The target was the molybdopterin synthase sulfur carrier subunit from Candidatus Thermoplasmatota.

Target sequence: MPKILLFSTLREKLGIKELQLEVEGTVLDILREMEKIGYPVGDLVLKDGKVKRGFIILVNGKNIVHLEGLSTRVGVADKVAIFPPAGGG

Starting minibinder sequence: DSGYIRELYLYPDKYDEEIYYDKKGKKYTKKKILKALKKMFKKTSGVILAVGNEAAFLERKKGKITLELVPSNATKKEKKLNNKLFDELVKELN

Folding the sequences together gives this model.
Amino acid sequence: MPKILLFSTLREKLGIKELQLEVEGTVLDILREMEKIGYPVGDLVLKDGKVKRGFIILVNGKNIVHLEGLSTRVGVADKVAIFPPAGGG
Amino acid sequence: DSGYIRELYLYPDKYDEEIYYDKKGKKYTKKKILKALKKMFKKTSGVILAVGNEAAFLERKKGKITLELVPSNATKKEKKLNNKLFDELVKELN
Repeated sequence: MPKILLFSTLREKLGIKELQLEVEGTVLDILREMEKIGYPVGDLVLKDGKVKRGFIILVNGKNIVHLEGLSTRVGVADKVAIFPPAGGG
Repeated sequence: DSGYIRELYLYPDKYDEEIYYDKKGKKYTKKKILKALKKMFKKTSGVILAVGNEAAFLERKKGKITLELVPSNATKKEKKLNNKLFDELVKELN
């Protein structure tokens, strides 16, 4: 099961630090599945089908900008980390 | 505050555990990594430091640099080496 980790202010906003999903697919598929089970991370991270400026999504420690973007495949043993923009607040 | 997390991606040398490279082939030692991190923290409160198959999120909170590991598929050996590096860097940053 892929493990999804939320960092910094995303934890407070969504009320969780991490979760595991029973689904594999693209990063976009993962975000959609999180929404279905009550964690609409995509609403915070995406704009017009793209990652909002300042947000970072890593798959196994590599930024998806350097992979296949939102189409990057996430398997059952993979780890996804989502970071909000940096800042004091 | 820029609102951008800075990122540094390093790959350990195959033969020397004290040497790392970025994608452009620039050589890093721990001292050079520390210097780069200090420079980044002048411009941001958050830095992702990725080493091989691991990543650490370094964040300035209330004037101190904190460390949170990003879970990964790194081997136990990689984790031991990287954790030592990460802990030493955080100590020197504070």

All structures and binding outcomes here were computed predictions, and none was checked by experiment.

The first candidate carried the binder mutation I48S and ranked far worse than the starting design. From its strand, Ile48 had nestled against the target's Ile56, Leu58 and Phe83, whereas the serine version could not be placed reliably on the target. A small polar side chain probably left this hydrophobic patch poorly covered. The starting design remained the parent, the design on which further mutations were made.

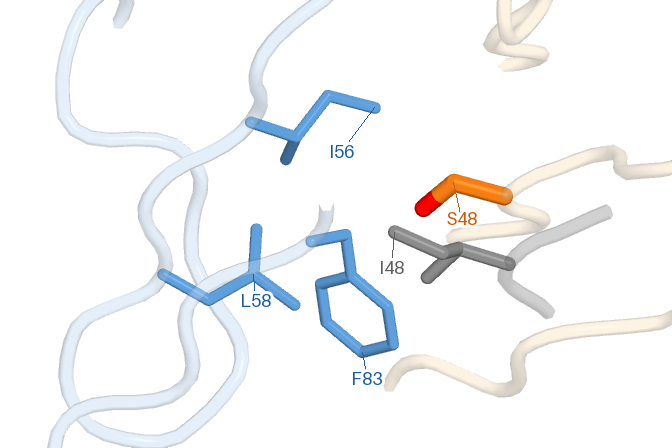
The I48S mutation, with the old side chain in gray, the new one in orange and target residues Ile56, Leu58 and Phe83 in blue. The close-ups each come from a single predicted structure, whose polar contacts are dashed; the description keeps to bonds found in a majority of the models.

A50H, on the same strand, gave a better predicted binder. Alanine had only grazed the target's Gly61, but histidine hydrogen-bonded to that residue's backbone and leaned against target Leu58, suggesting that a larger, partly polar side chain suited the edge of the patch. Elsewhere, binder Tyr9 engaged target His66 and binder Pro71 gained a backbone hydrogen bond with target Gly61, while binder Phe57 and Asn73 lost their respective contacts with target Phe7 and Lys79. This candidate became the parent.

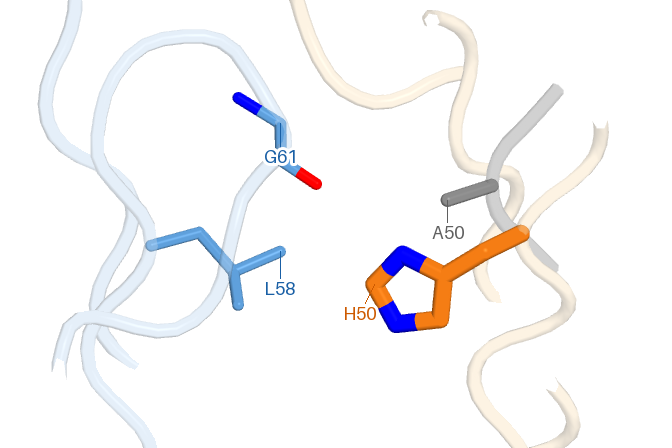
The A50H mutation beside target Leu58 and Gly61.

With G3Y+I5Y+G46V, the design ranked far lower, and no dependable binding arrangement emerged. In the parent, loop residue Gly3 had shared a backbone hydrogen bond with target Ala86, binder Ile5 had rested against target Ile56, Phe83 and Ala86, and binder Gly46 had just reached Ala86 from its strand. Every mutation added bulk, so crowding was a plausible cause, although none could be singled out.

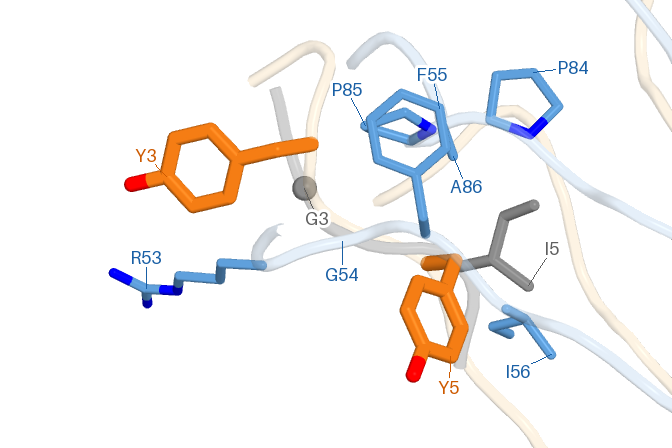
The I5Y and G3Y mutations near target Arg53 through Ile56 and Pro84 through Ala86.

S2G left the ranking essentially unchanged. The binder's loop residue Ser2 had made no lasting contact, and glycine merely brushed the target's Ala86, Gly87 and Gly88. Little seemed to depend on this side chain, and the parent was kept.

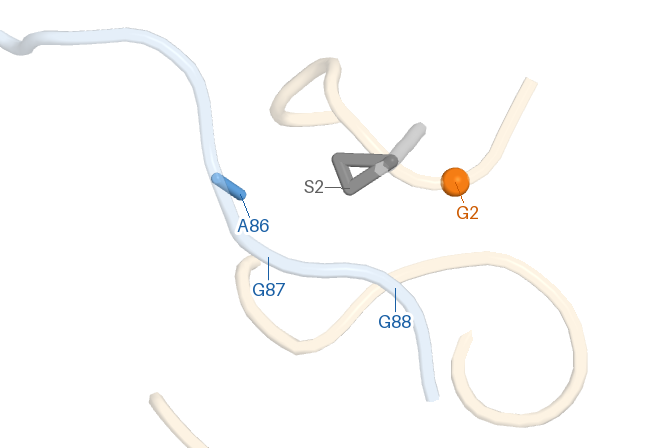
The S2G mutation alongside target Ala86, Gly87 and Gly88.

The E59D candidate ranked about level with the parent. On a binder strand, Glu59 had hydrogen-bonded to target Ser8, which the shorter aspartate apparently could not reach. Meanwhile, binder Val70 replaced His50 in packing against target Leu58. Either the hydrogen bond contributed little or the repacking offset its loss. The mutation was not retained.

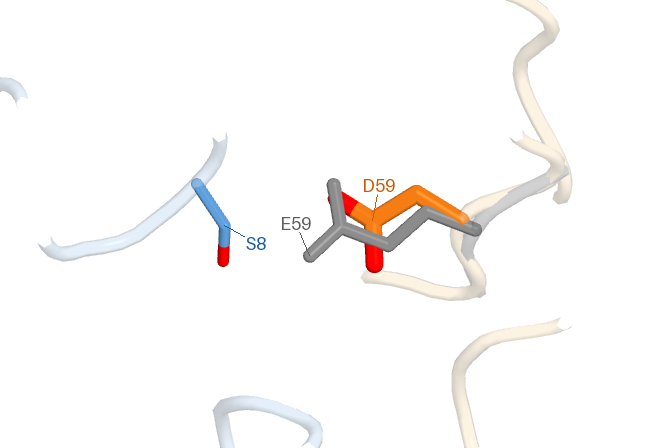
The E59D mutation and target Ser8.

D1E+I5T+S72T, all in binder loops, was expected to be a weaker binder. Thr5 still met target Ile56 and hydrogen-bonded to the backbone of target Pro84 and Ala86, but it gave up isoleucine's packing against Phe83 and Ala86. Binder Glu1 lacked aspartate's hydrogen bond to the backbone of target Gly89, while binder Thr72 settled more firmly against target Asn60. The hydrogen bonds from binder Tyr9 and Pro71 also disappeared. Polar contacts may have been a poor trade for hydrophobic ones at position 5, though that change was not tested alone.

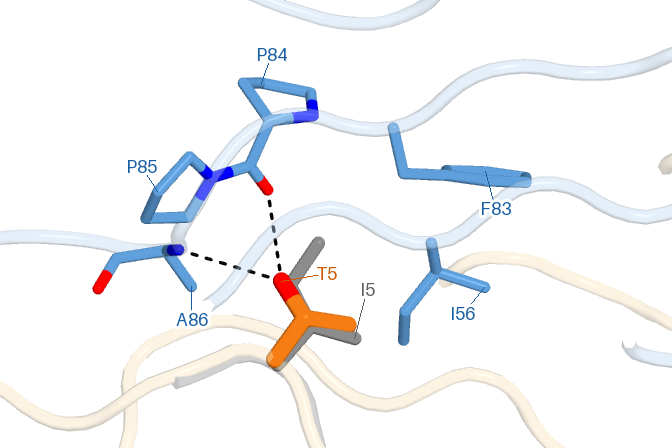
The I5T mutation among target Ile56, Phe83, Pro84, Pro85 and Ala86.

Y9F+T44S+E68L ranked lower than the parent. Without the tyrosine hydroxyl, binder Phe9 lay against target His66 but could not hydrogen-bond to it. Likewise, on another strand, binder Leu68 kept contact with target Phe7 but could not form glutamate's salt bridge to target Arg11. Loop position 44 only skimmed target Ala86 before and after, and binder Asn53 gained a hydrogen bond to target Lys62. The lost polar interactions offered the likeliest explanation.

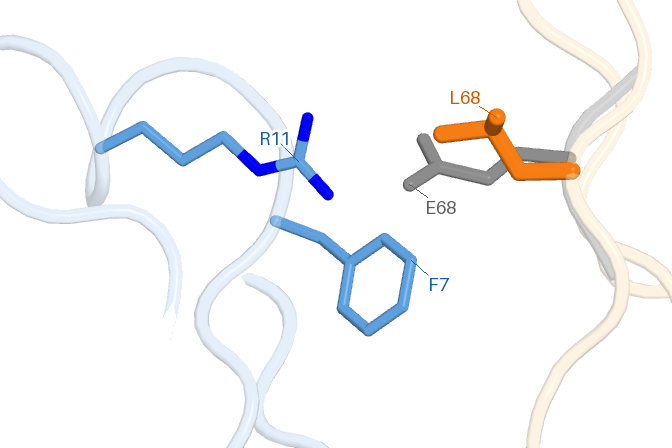
The E68L mutation with target Phe7 and Arg11.

The combination Y4W+I48M+P71G was a far poorer predicted binder. Binder Trp4 still lay against target Arg53 but lost tyrosine's hydrogen bond to it and its contact with target Gly54. Binder Met48 reached target Leu58 and Phe83 but no longer Ile56. At loop position 71, glycine preserved the backbone hydrogen bond with target Gly61 while forfeiting the proline ring's contacts with target Leu5 and Lys79. Binder Ala55 gained contact with target Gly61, and binder His50 slipped off Leu58. Thinner packing at several sites, perhaps with a looser loop, could account for the drop.

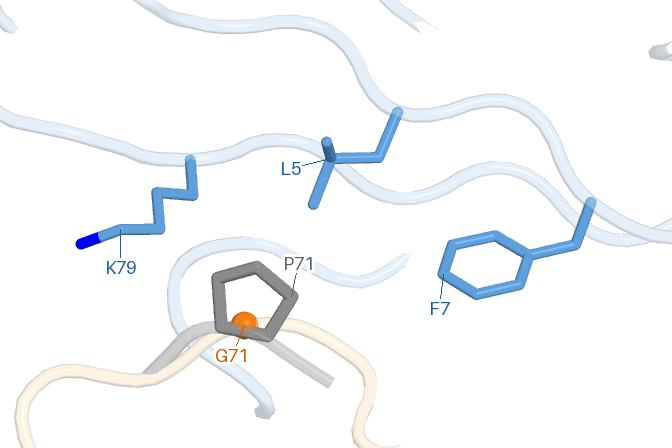
The P71G mutation near target Leu5, Phe7 and Lys79.

K62N made no appreciable difference to the ranking and was not carried forward. Neither lysine nor asparagine in this binder loop had a persistent partner on the target, which probably explained why removing the charge mattered so little.

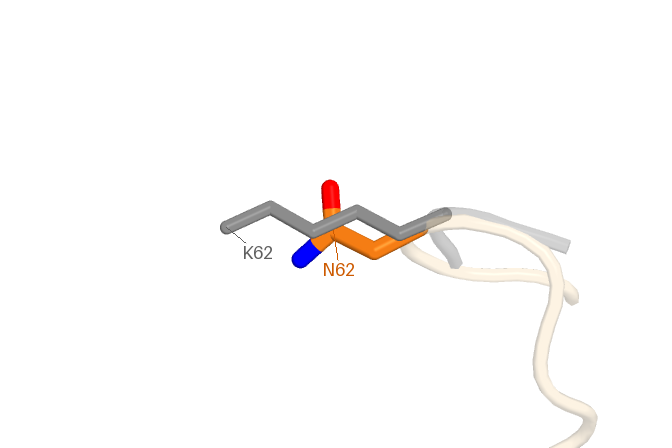
The K62N mutation, with no target residue near enough to be drawn.

After K23E, the candidate ranked much as the parent did. The binder's loop residue Lys23 had hydrogen-bonded to target His66, whereas glutamate found no regular partner, and the hydrogen bond from binder Tyr9 to the same histidine also vanished. Hydrogen bonding to target His66 therefore looked dispensable. The parent stayed in place.

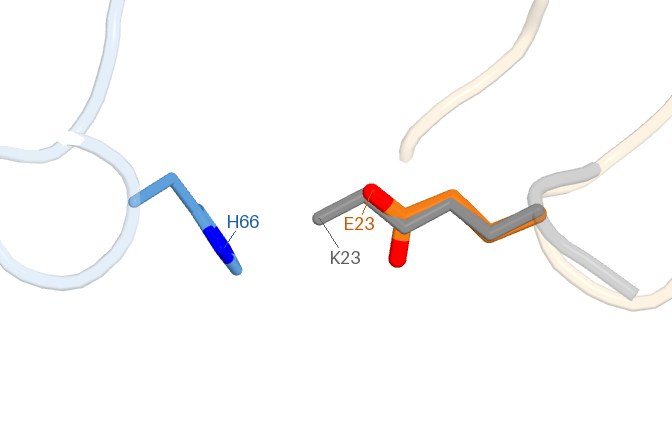
The K23E mutation and target His66.

E7R was expected to make a much weaker binder. From the binder's first strand, Glu7 had lain across target Ile56 and Asn63 and hydrogen-bonded to the latter, but arginine made only glancing contact with them. Binder Tyr9 also parted from target His66, and binder Ile48 from target Leu58. Arginine is longer and oppositely charged, and its side chain donates hydrogen bonds where glutamate accepts them, so a local mismatch may have unsettled the neighboring contacts.

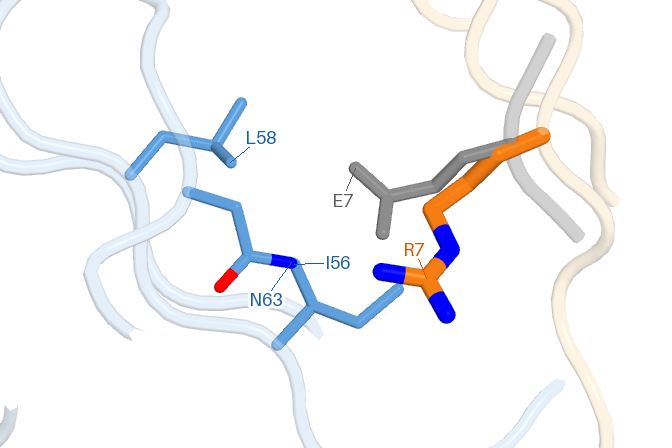
The E7R mutation beside target Ile56, Leu58 and Asn63.

The candidate carrying E68A ranked worse. Binder Glu68 had both pressed against the ring of target Phe7 and formed a salt bridge with target Arg11, and alanine retained only a faint contact with the ring. This mutation alone showed that the glutamate mattered to the prediction. Since the earlier leucine candidate had kept the packing and still ranked lower, the charge probably contributed, although other mutations had accompanied that leucine.

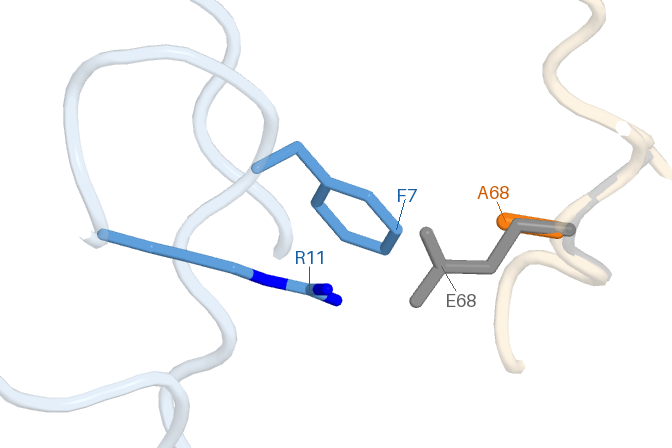
The E68A mutation next to target Phe7 and Arg11.

E7N+Y9E+H50K ranked far below the parent. Binder Asn7 lost glutamate's hold on target Asn63 and scarcely reached Ile56, while binder Glu9 made none of tyrosine's contacts with target His66. Binder Lys50 only brushed target Gly61, without histidine's hydrogen bond, and neither it nor binder Ile48 packed against target Leu58. The result agreed with a need for glutamate at position 7, but any of these strand mutations could have contributed.

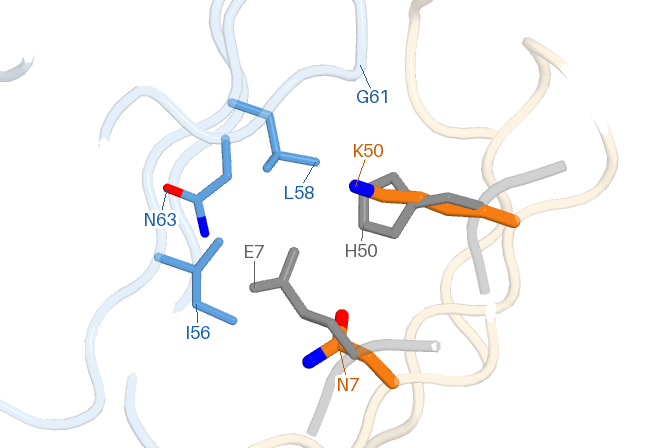
The E7N and H50K mutations with target Ile56, Leu58, Gly61 and Asn63.

D1Y+I48M+V70F produced a much poorer predicted binder, for which no trustworthy complex was obtained. In the parent, Asp1 had hydrogen-bonded to the backbone of target Gly89, Ile48 had covered the hydrophobic patch, and the strand residue Val70 had fitted against target Phe7 and Phe83. Phenylalanine may have been too large for valine's place, and methionine a poor match for isoleucine's branched shape, but there were no new contacts to check either idea against.

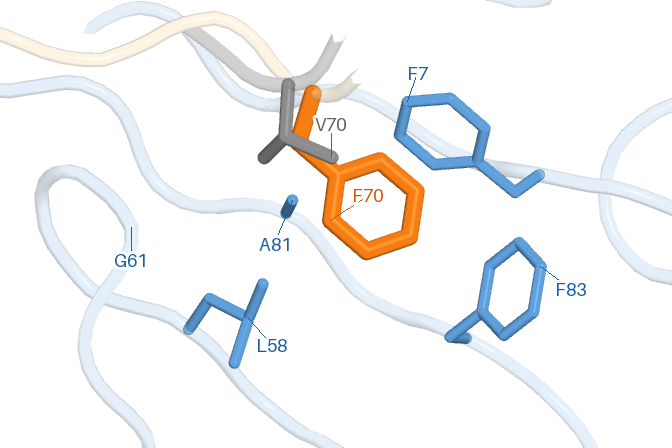
The V70F mutation among target Phe7, Leu58, Gly61, Ala81 and Phe83.

With Y15E+S45K+N83E, the design ranked higher and became the new parent. Binder positions 15, in a loop, and 83, in a helix, had no consistent target contact before or after. At loop position 45, serine's hydrogen bond to the backbone of target Gly87 gave way to light contact between lysine and target Ala86 and Gly88. Binder His50 also lost its packing against target Leu58. These contacts did not explain the gain, and no single mutation could be credited.

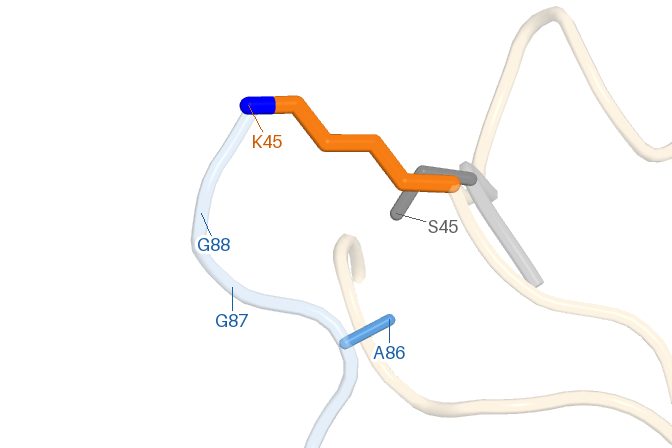
The S45K mutation alongside target Ala86, Gly87 and Gly88.

Y4R ranked roughly the same as this parent and was not adopted. The binder's loop residue Tyr4 had rested against target Arg53 and Gly54. Arginine maintained the packing with Arg53, although it brought like charges close together. Its long side chain and flat tip may have supplied enough contact surface to offset the repulsion.

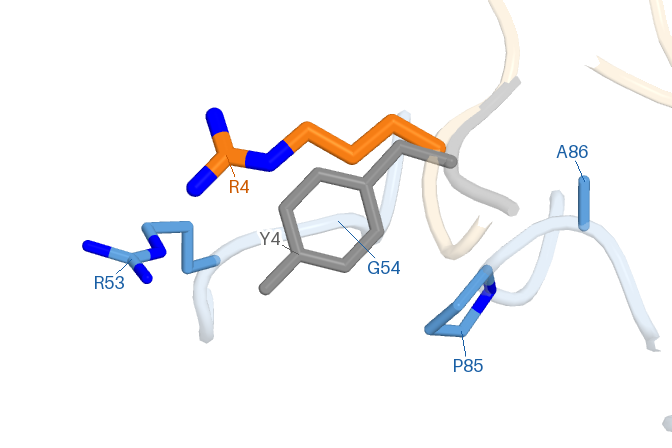
The Y4R mutation near target Arg53, Gly54, Pro85 and Ala86.

The A55V candidate was expected to be a stronger binder and was carried forward. On a binder strand, Ala55 had hardly reached target Gly61, whereas valine sat snugly against it. Glycine leaves its backbone exposed, and the added methyl groups plausibly filled the space above it. Binder Ile5 also gained contact with target Pro84. The ranking rose even though binder Tyr9 left target His66 and binder Ile48 no longer met target Leu58.

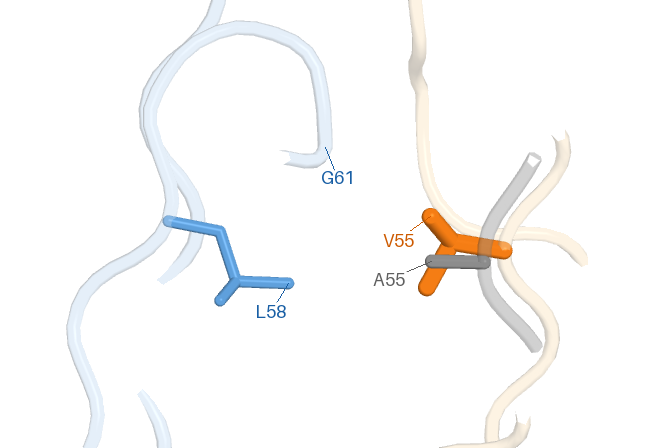
The A55V mutation beside target Leu58 and Gly61.

The best design overall thus carried Y15E+S45K+A50H+A55V+N83E. It ranked far better than the starting design, and its interface was predicted with confidence.

Final minibinder sequence: DSGYIRELYLYPDKEDEEIYYDKKGKKYTKKKILKALKKMFKKTKGVILHVGNEVAFLERKKGKITLELVPSNATKKEKKLNEKLFDELVKELN

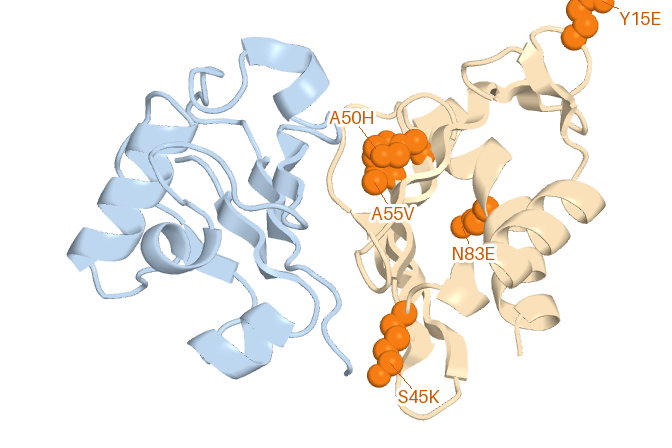
The whole final complex, with the target in pale blue, the binder in pale orange and the side chains that differ from the start as orange spheres.

The predictions favored a binder that covered the target's Phe7, Ile56 and Phe83 with closely fitting hydrophobic side chains, supplied here by Ile5, Ile48, Phe57 and Val70. Evidence was most direct for binder Ile48, since positions 5 and 70 changed only in combinations and Phe57 was never mutated. Around this core, they favored glutamate at binder position 7, hydrogen-bonded to target Asn63, and at position 68, paired with target Arg11. Binder Tyr4 and Pro71 extended the packing to target Arg53 and Leu5, respectively.

Near target Gly61, the predictions preferred histidine at binder position 50 and valine at 55 over alanine, although His50 was no longer among the main contacts in the final model. The Y15E+S45K+N83E set helped as a group for unclear reasons, while hydrogen bonds to target Ser8 and His66 appeared optional. The clearest changes to avoid were a small polar residue at binder position 48, arginine at 7 and loss of the glutamate at 68. With less certainty, the predictions also disfavored bulky aromatics at binder positions 3, 5 and 70, threonine at 5, methionine at 48 and glycine at 71.